A leucine on one strand of a β-sheet, two places along from an arginine, marked the site in this run. The target was the small ribosomal subunit protein bS6 from Chloroflexota, and the binder a helical miniprotein of 81 residues. All structures and binding effects described here were computed, not measured.

Target sequence: MDVITERIYDYEIGMIVTPDATEEELSSIIDKVNTLITDSGGSVKETDIRGVKRMLYPIKKFREGLYVFQQFSVESNKVSVINNHLNINQSVLRYLITRL

Starting binder: SKEEKRKRIIRILKLAVEVGFMKPEEAKKLLEMVKKGKLSPKELKKIIIKKLKNAFFHGEFDPEENEKKIQELLEALDELQ

Structure prediction before any mutation:
């Protein structure tokens, strides 16, 4: 196994959370993502909670979702940890992580 | 390296069309702008990421059917300088 120092990049998570999520559930999702980022040696730069928006197509029977965007920095090899967490969260209807 | 960059850009544009967030005629226009030096690779990357995000979050394509292609696209974009 090769140990390679990965470069730190800026990323953005866009996520759509079920409209059923309470403020506590939404805060918990965001806090867990923030903790994963900081535990990975990264830092959170910005969190933008845009609220409930209507979607063109339903996702898992929901026609609306809570839209949240977060910008952060982390080593590129740690992005998979965040992907894996978001994949298993049933309240997250969709997400996409892009490098800025 | 100029030809290598061009091949990457062609693949990126092809993936964008295949995923369904870019029309072939738009992809051709963007490629010609890059060839003419009117659009830098960095500017192209920003345009494609913006289009992908907009289409993805407005449900304009099925992300589950395109999961692998989206990942390939993001990796190719990350390699573009």
């Amino acid at each position: 196994m090769d140990v390679i120092t990965e470069r730190i990049y800026d990323y953005e998570i866009g996520m759509i959370v079920t409209p059923d999520a309470t403020e506590e559930e939404l805060s918990s999702i965001i806090d867990k993502v923030n903790t994963l980022i900081t535990d990975s040696g990264g830092s959170v730069k910005e969190t933008d909670i845009r609220g409930v928006k209507r979607m063109l197509y339903p996702i898992k029977k929901f026609r609306e979702g809570l839209y949240v965007f977060q910008q952060f920095s982390v080593e590129s090899n740690k992005v998979s940890v965040i992907n894996n967490h978001l994949n298993i969260n049933q309240s997250v209807l969709r997400y996409l992580i892009t490098r800025l | 390296s100029k030809e290598e960059k061009r091949k990457r850009i062609i693949r990126i544009l092809k993936l964008a069309v295949e995923v369904g967030f870019m029309k072939p005629e738009e992809a051709k226009k963007l490629l010609e702008m890059v060839k003419k030096g009117k659009l830098s690779p960095k500017e192209l990357k920003k345009i494609i990421i913006k289009k992908l995000k907009n289409a993805f979050f407005h449900g304009e394509f099925d992300p589950e059917e395109n999961e692998k292609k989206i990942q390939e696209l993001l990796e190719a974009l990350d390699e573009l300088q």

That leucine was the target's Leu96. In the starting model, the binder's third helix lay against the sheet, with Leu52, Phe56 and Phe57 all touching it. The following loop reached the target's Arg94, and the fourth helix met its Arg99.

## Design 1: F57S

For the F57S variant, binding probably improved. The binder's Phe57, late in helix 3, had packed against the target's Gly14, Ile16, Tyr67, Phe69 and Leu96, with a backbone hydrogen bond to Tyr67. Serine touched only Phe69, but the pose shifted, and the binder's Lys53 traded packing on the target's Thr98 for Glu12 and Phe69. Removing the ring may have let the helix settle more favorably. F57S entered the parent sequence.

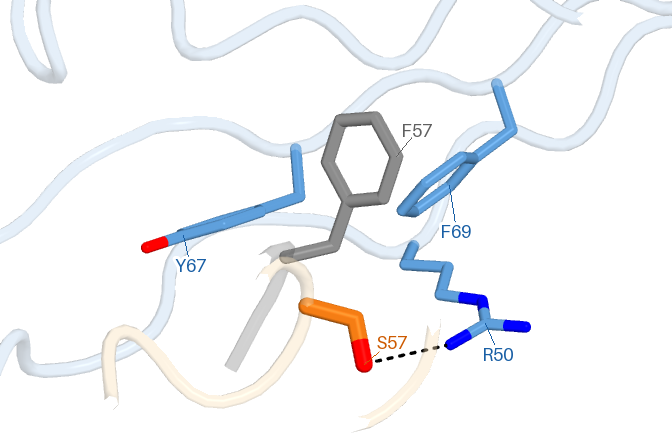
F57S near the target's Arg50, Tyr67 and Phe69, with the old binder laid onto the new pose (old side chain gray, new orange, target residues blue). In every panel, a dashed line is a polar contact in that particular model; the discussion ignores those that don't recur across predictions.

## Design 2: K53R

The thing to know about K53R was that it left the predicted interaction essentially alone. Like lysine, arginine on helix 3 packed against the target's Glu12 and Phe69 and formed a salt bridge with Glu12. It also kept a positive charge near the target's Arg50, so attraction and repulsion both remained. Lysine stayed.

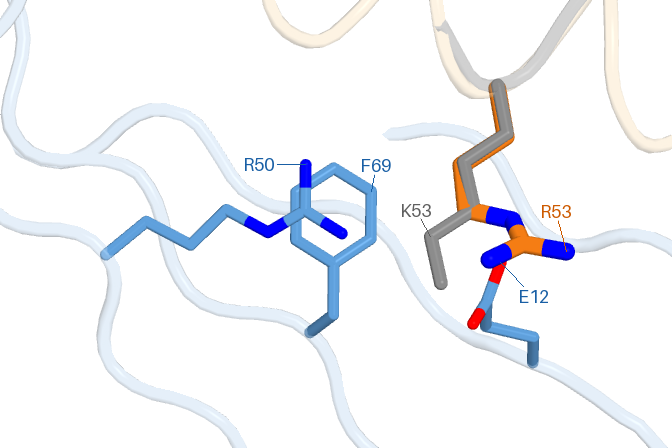
K53R beside the target's Glu12, Arg50 and Phe69.

## Design 3: L52R/E60R

The interface after L52R/E60R was plausibly less stable. On helix 3, the binder's Arg52 kept leucine's contact with the target's Leu96 and added packing and a hydrogen bond to Thr98. In the loop, Arg60 lay against the target's Leu56, as glutamate had. The binder's Phe61 gained Leu96 but lost its backbone hydrogen bond to the target's Tyr57. Extra positive charge may have suited this basic surface poorly, though neither substitution was isolated. Both were dropped.

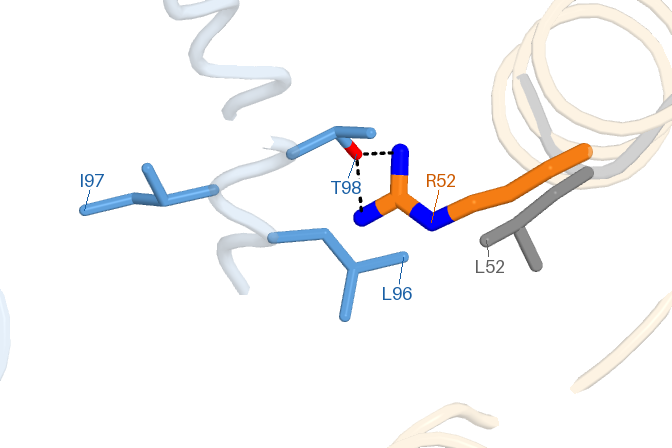
L52R with the target's Leu96, Ile97 and Thr98.

## Design 4: G59L

With G59L, binding was expected to fall far below that of the parent sequence. The binder's Gly59, just past helix 3, had made a main-chain hydrogen bond with the main chain of the target's Leu56. The leucine variant could not be placed reliably, leaving no new contacts to read. Glycine may have allowed a turn, or a close approach, that a bulky side chain could not. It was retained.

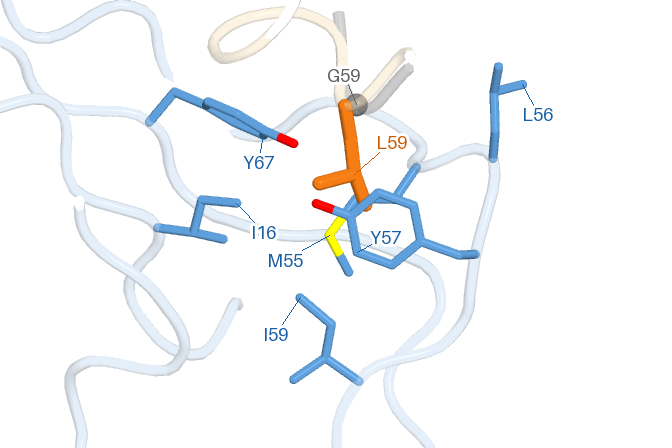
G59L laid onto the earlier pose, near the target's Ile16, Met55, Leu56, Tyr57, Ile59 and Tyr67.

## Design 5: E60L

E60L yielded a looser binder in the model. The binder's Glu60 had rested on the target's Leu56, whereas leucine only grazed Leu56 and Tyr57. The binder's Asp62 also lost its packing on Tyr57 and its salt bridge to the target's Arg94, and Ser57 left the target's Phe69. Glutamate may have helped position the loop, and it stayed.

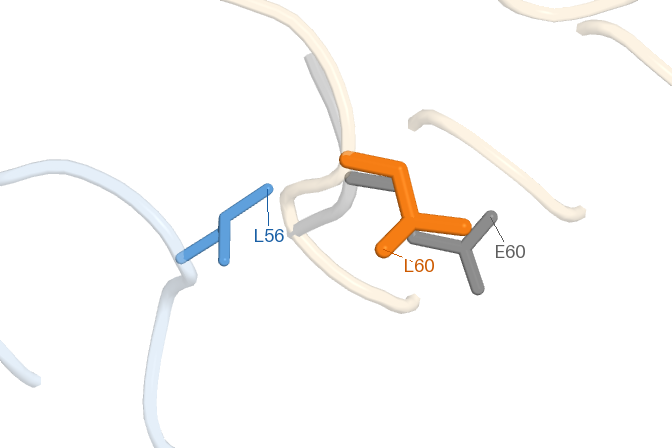
E60L next to the target's Leu56.

## Design 6: E60H

For E60H, predicted binding deteriorated sharply. Histidine still packed on the target's Leu56, while the binder's Lys53 drew away from the target's Glu12, Phe69 and Arg50. The local contact did not explain so large a drop. Every replacement of Glu60 had removed a negative charge, which may have mattered near this basic target. The parent sequence stood.

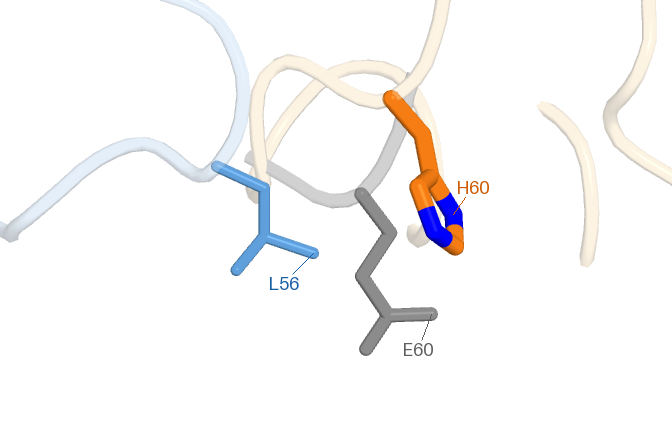
E60H against the target's Leu56.

## Design 7: H58E

The point about H58E was that it strengthened the modelled interaction. At the end of helix 3, the binder's His58 had merely brushed the target's Lys53, Arg54 and Leu56. Glutamate formed a salt bridge with that lysine, apparently turning a marginal position into a useful charge pair. H58E joined the parent sequence.

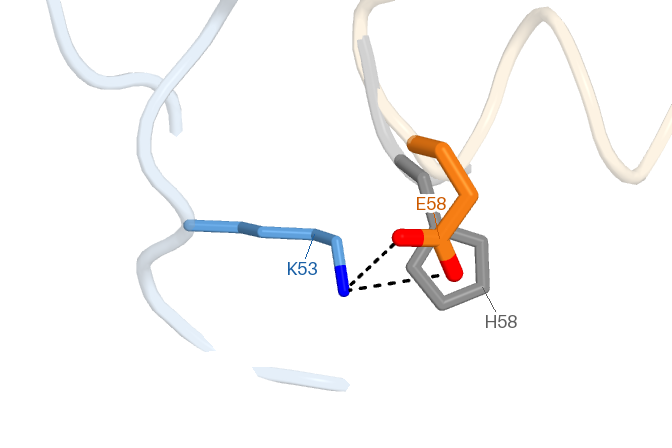
H58E with the target's Lys53.

## Design 8: F61K/D78E

After F61K/D78E, the interface was plausibly less stable. In the binder's loop, Lys61 packed on the target's Tyr57, replacing Phe61's backbone hydrogen bond. On helix 4, Asp78 had held the target's Arg99 through packing, a salt bridge and a backbone hydrogen bond, but the longer glutamate scarcely reached Arg99 or Tyr11. Helix 3 contacts shifted too. Either substitution could have been responsible, and neither was kept.

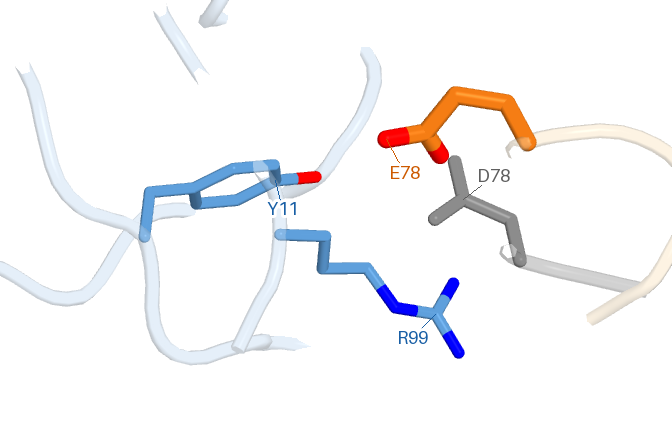
D78E near the target's Tyr11 and Arg99.

## Design 9: G59A/D78E

For G59A/D78E, binding was expected to decrease steeply relative to the parent sequence. The binder's Ala59 touched the target's Met55 but lacked glycine's main-chain bond to Leu56. Glu78 packed on the target's Arg99 without aspartate's polar links. Given G59L, even a methyl group at 59 may have been too much, although D78E could have contributed. Both were discarded.

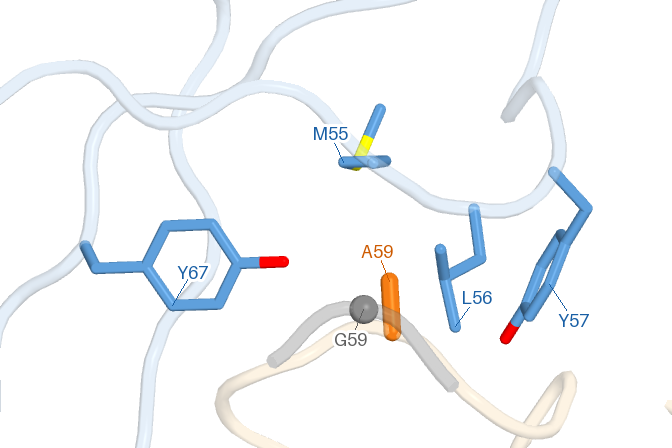
G59A among the target's Met55, Leu56, Tyr57 and Tyr67.

## Design 10: K45R/K53M

K45R/K53M yielded a predicted tighter binder. On helix 3, Arg45 remained near the like charge of the target's Arg99, as lysine had, but now hydrogen-bonded to its backbone. The binder's Met53 gave up the salt bridge to the target's Glu12, shed the repulsion from Arg50, and extended its packing from Glu12 and Phe69 to Leu96 and Thr98. A flexible, uncharged chain seemed suited to this mixed patch, though the credit could not be divided. Both were carried forward.

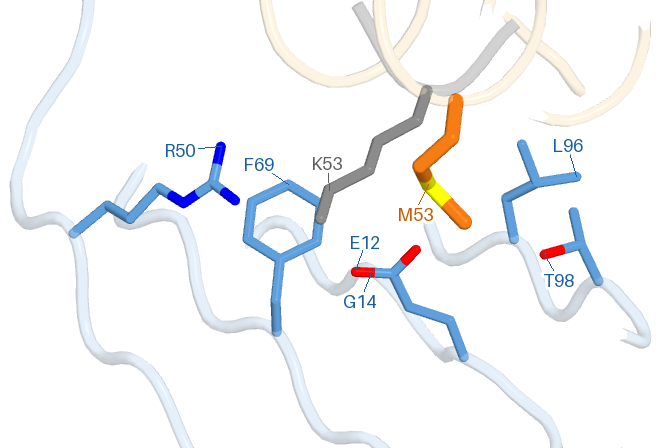
K53M among the target's Glu12, Gly14, Arg50, Phe69, Leu96 and Thr98.

## Design 11: P63M

With P63M, binding probably persisted unchanged. Methionine in the binder's loop packed on the target's Arg94, as proline had. The binder's Glu64 gained contact with the target's Ile59, while Phe56, Glu60 and Phe61 lost links to the target's Arg94, Leu56 and Tyr57, respectively. These changes may have offset one another. The substitution was not adopted.

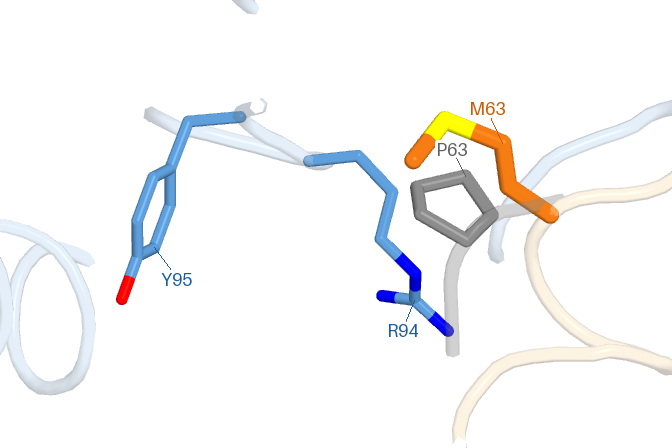
P63M by the target's Arg94 and Tyr95.

## Design 12: P63E/I70T

What mattered about P63E/I70T was that it weakened the computed interaction. The binder's Glu63 added a salt bridge to its packing on the target's Arg94, but neighboring Glu64 stopped packing there, and Phe61 lost its bond to the target's Tyr57. On helix 4, Thr70 only skimmed the target's Leu96, like isoleucine. The acids may have competed for one arginine, or threonine may have loosened the binder's fold. Neither was retained.

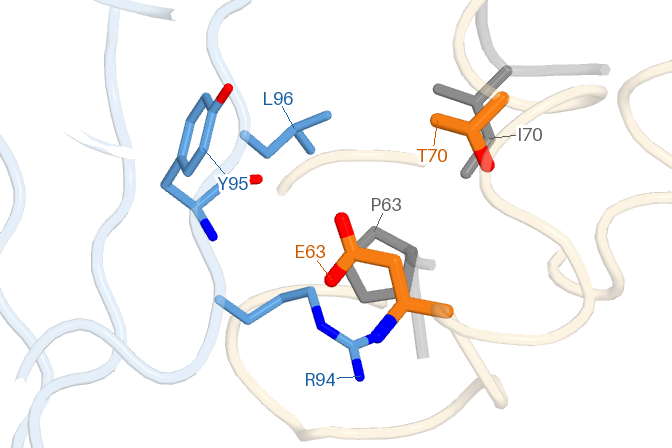
P63E/I70T near the target's Arg94, Tyr95 and Leu96.

## Design 13: D62S/E64D

The interface following D62S/E64D was plausibly less stable. The binder's Asp62 had packed on the target's Tyr57 and paired with Arg94, whereas serine kept only a faint touch on Tyr57. Asp64 preserved glutamate's packing and salt bridge with Arg94, and the binder's Phe61 lost its backbone bond to Tyr57. The contacts pointed toward position 62 without isolating it. The parent sequence remained.

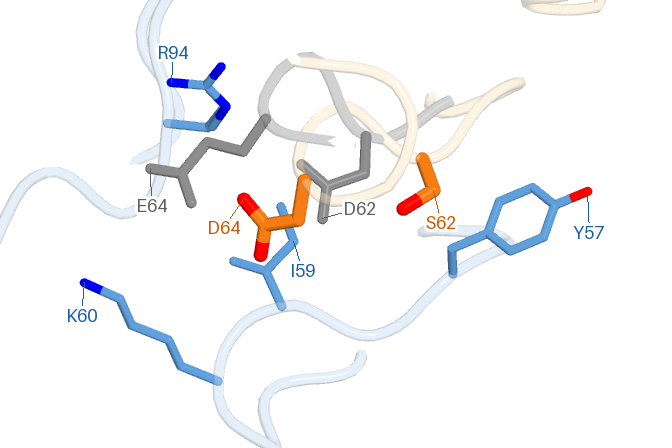
D62S/E64D with the target's Tyr57, Ile59, Lys60 and Arg94.

## Design 14: R45H

With R45H, binding was expected to stay level with the parent sequence. The binder's His45 kept the hydrogen bond to the backbone of the target's Arg99, avoided the charge repulsion and packed on Leu100. The position apparently did not require a positive charge. Arginine stayed.

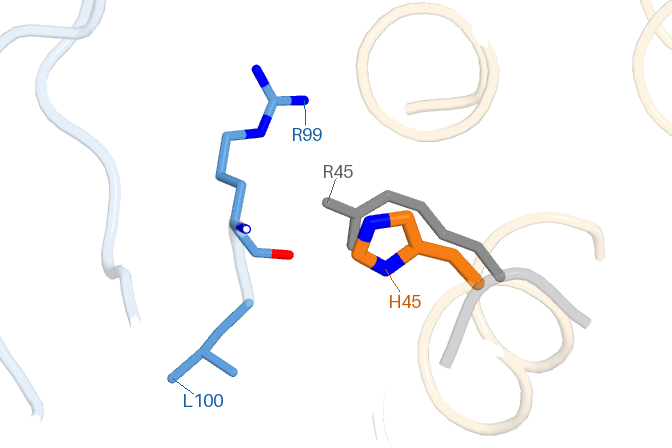
R45H beside the target's Arg99 and Leu100.

## Design 15: F61L/P63M

F61L/P63M yielded a tighter binder in the prediction. The binder's Leu61 lost the backbone bond to the target's Tyr57 and hardly touched it, while Met63 reached the target's Ile59 as well as Arg94. The binder's Glu64 also gained Ile59, and Phe56 exchanged Arg94 for the target's Tyr67, although Asp62 lost its salt bridge. Since P63M alone had been neutral on this parent sequence, the gain evidently required F61L, alone or in combination, perhaps by letting the loop repack. Both were kept.

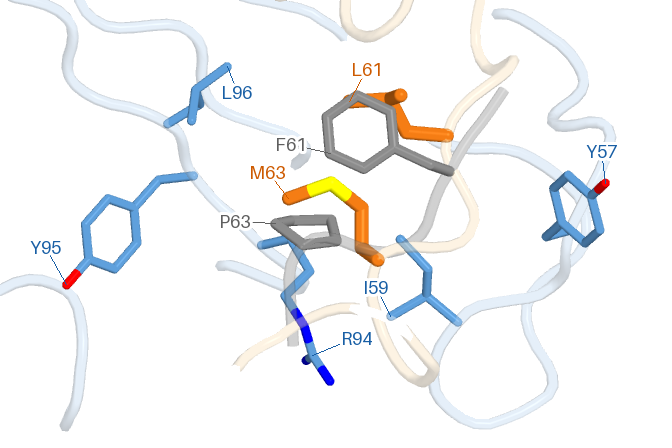
F61L/P63M near the target's Tyr57, Ile59, Arg94, Tyr95 and Leu96.

## Design 16: F56L

For F56L, binding probably deteriorated. The binder's Phe56, on helix 3, had covered the target's Gly14, Met15, Ile16, Tyr67, Phe69, Tyr95 and Leu96. Leucine lost Met15 and both tyrosines, and the binder's Met63 moved from the target's Ile59 to Leu96. The smaller side chain seemingly underfilled this broad hydrophobic patch. Phenylalanine was retained.

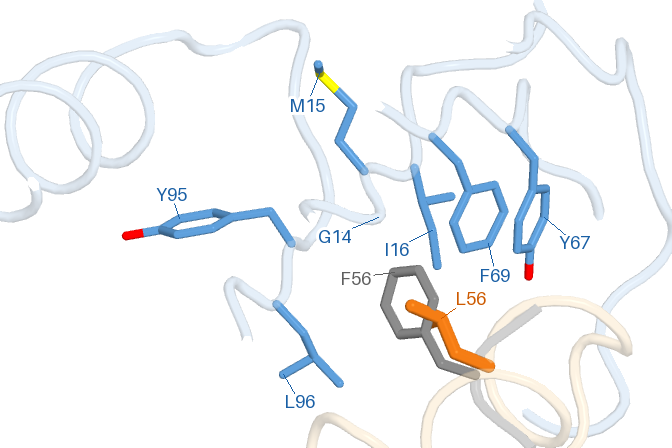
F56L over the target's Gly14, Met15, Ile16, Tyr67, Phe69, Tyr95 and Leu96.

## Design 17: D78N

The notable thing about D78N was that it left the predicted interaction much as it was. By now the binder's Asp78 held the target's Arg99 only through a backbone hydrogen bond, which asparagine preserved while adding some packing. The charge appeared dispensable in this pose. Aspartate stayed.

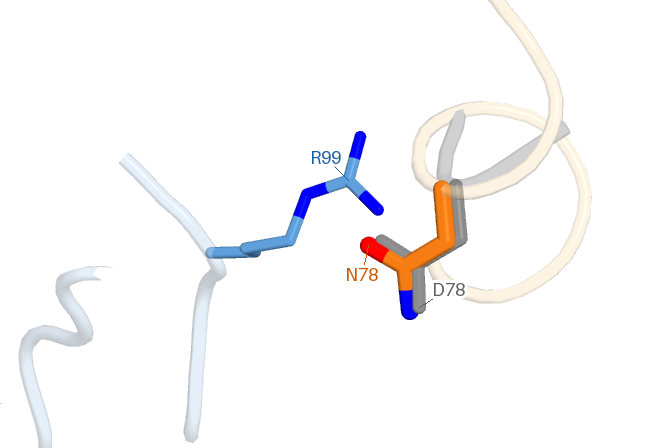
D78N with the target's Arg99.

## What the target wanted

The best design was design 15, carrying K45R/K53M/F57S/H58E/F61L/P63M. Its predicted binding was far better than the starting binder's, and its interface was modelled with confidence.

Final binder: SKEEKRKRIIRILKLAVEVGFMKPEEAKKLLEMVKKGKLSPKELRKIIIKKLMNAFSEGELDMEENEKKIQELLEALDELQ

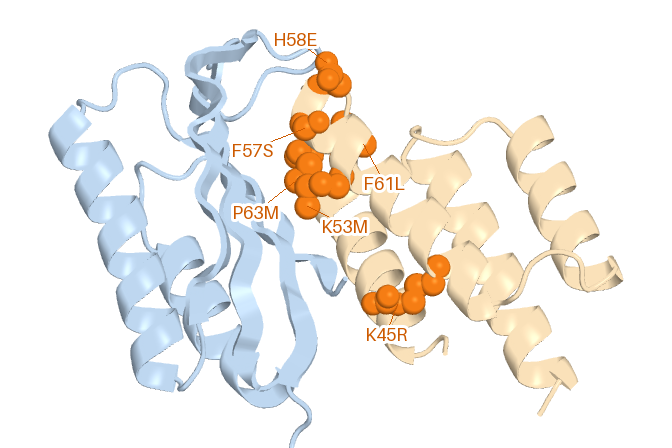
The final complex, with the target pale blue, the binder pale orange and side chains that differ from the start as orange spheres.

The predictions favored a hydrophobic center over the target's Leu96 and Phe69: an aromatic ring at binder position 56, supported by Leu52, Met53 and Leu74, with a small residue at 57. In the loop they favored glycine at 59 for main-chain pairing with the target's Leu56, and Leu61 together with Met63, which reached the target's Ile59.

Around that center, the models preferred glutamate at binder position 58, facing the target's Lys53, and retention of Glu60 and the Asp62 and Glu64 pair. Near the target's Arg99, arginine or histidine served at 45, and aspartate or asparagine at 78. The predictions argued against a side chain at 59, a smaller residue at 56 and removal of the loop's acids, and, less certainly, against added positive charge or glutamate at 78.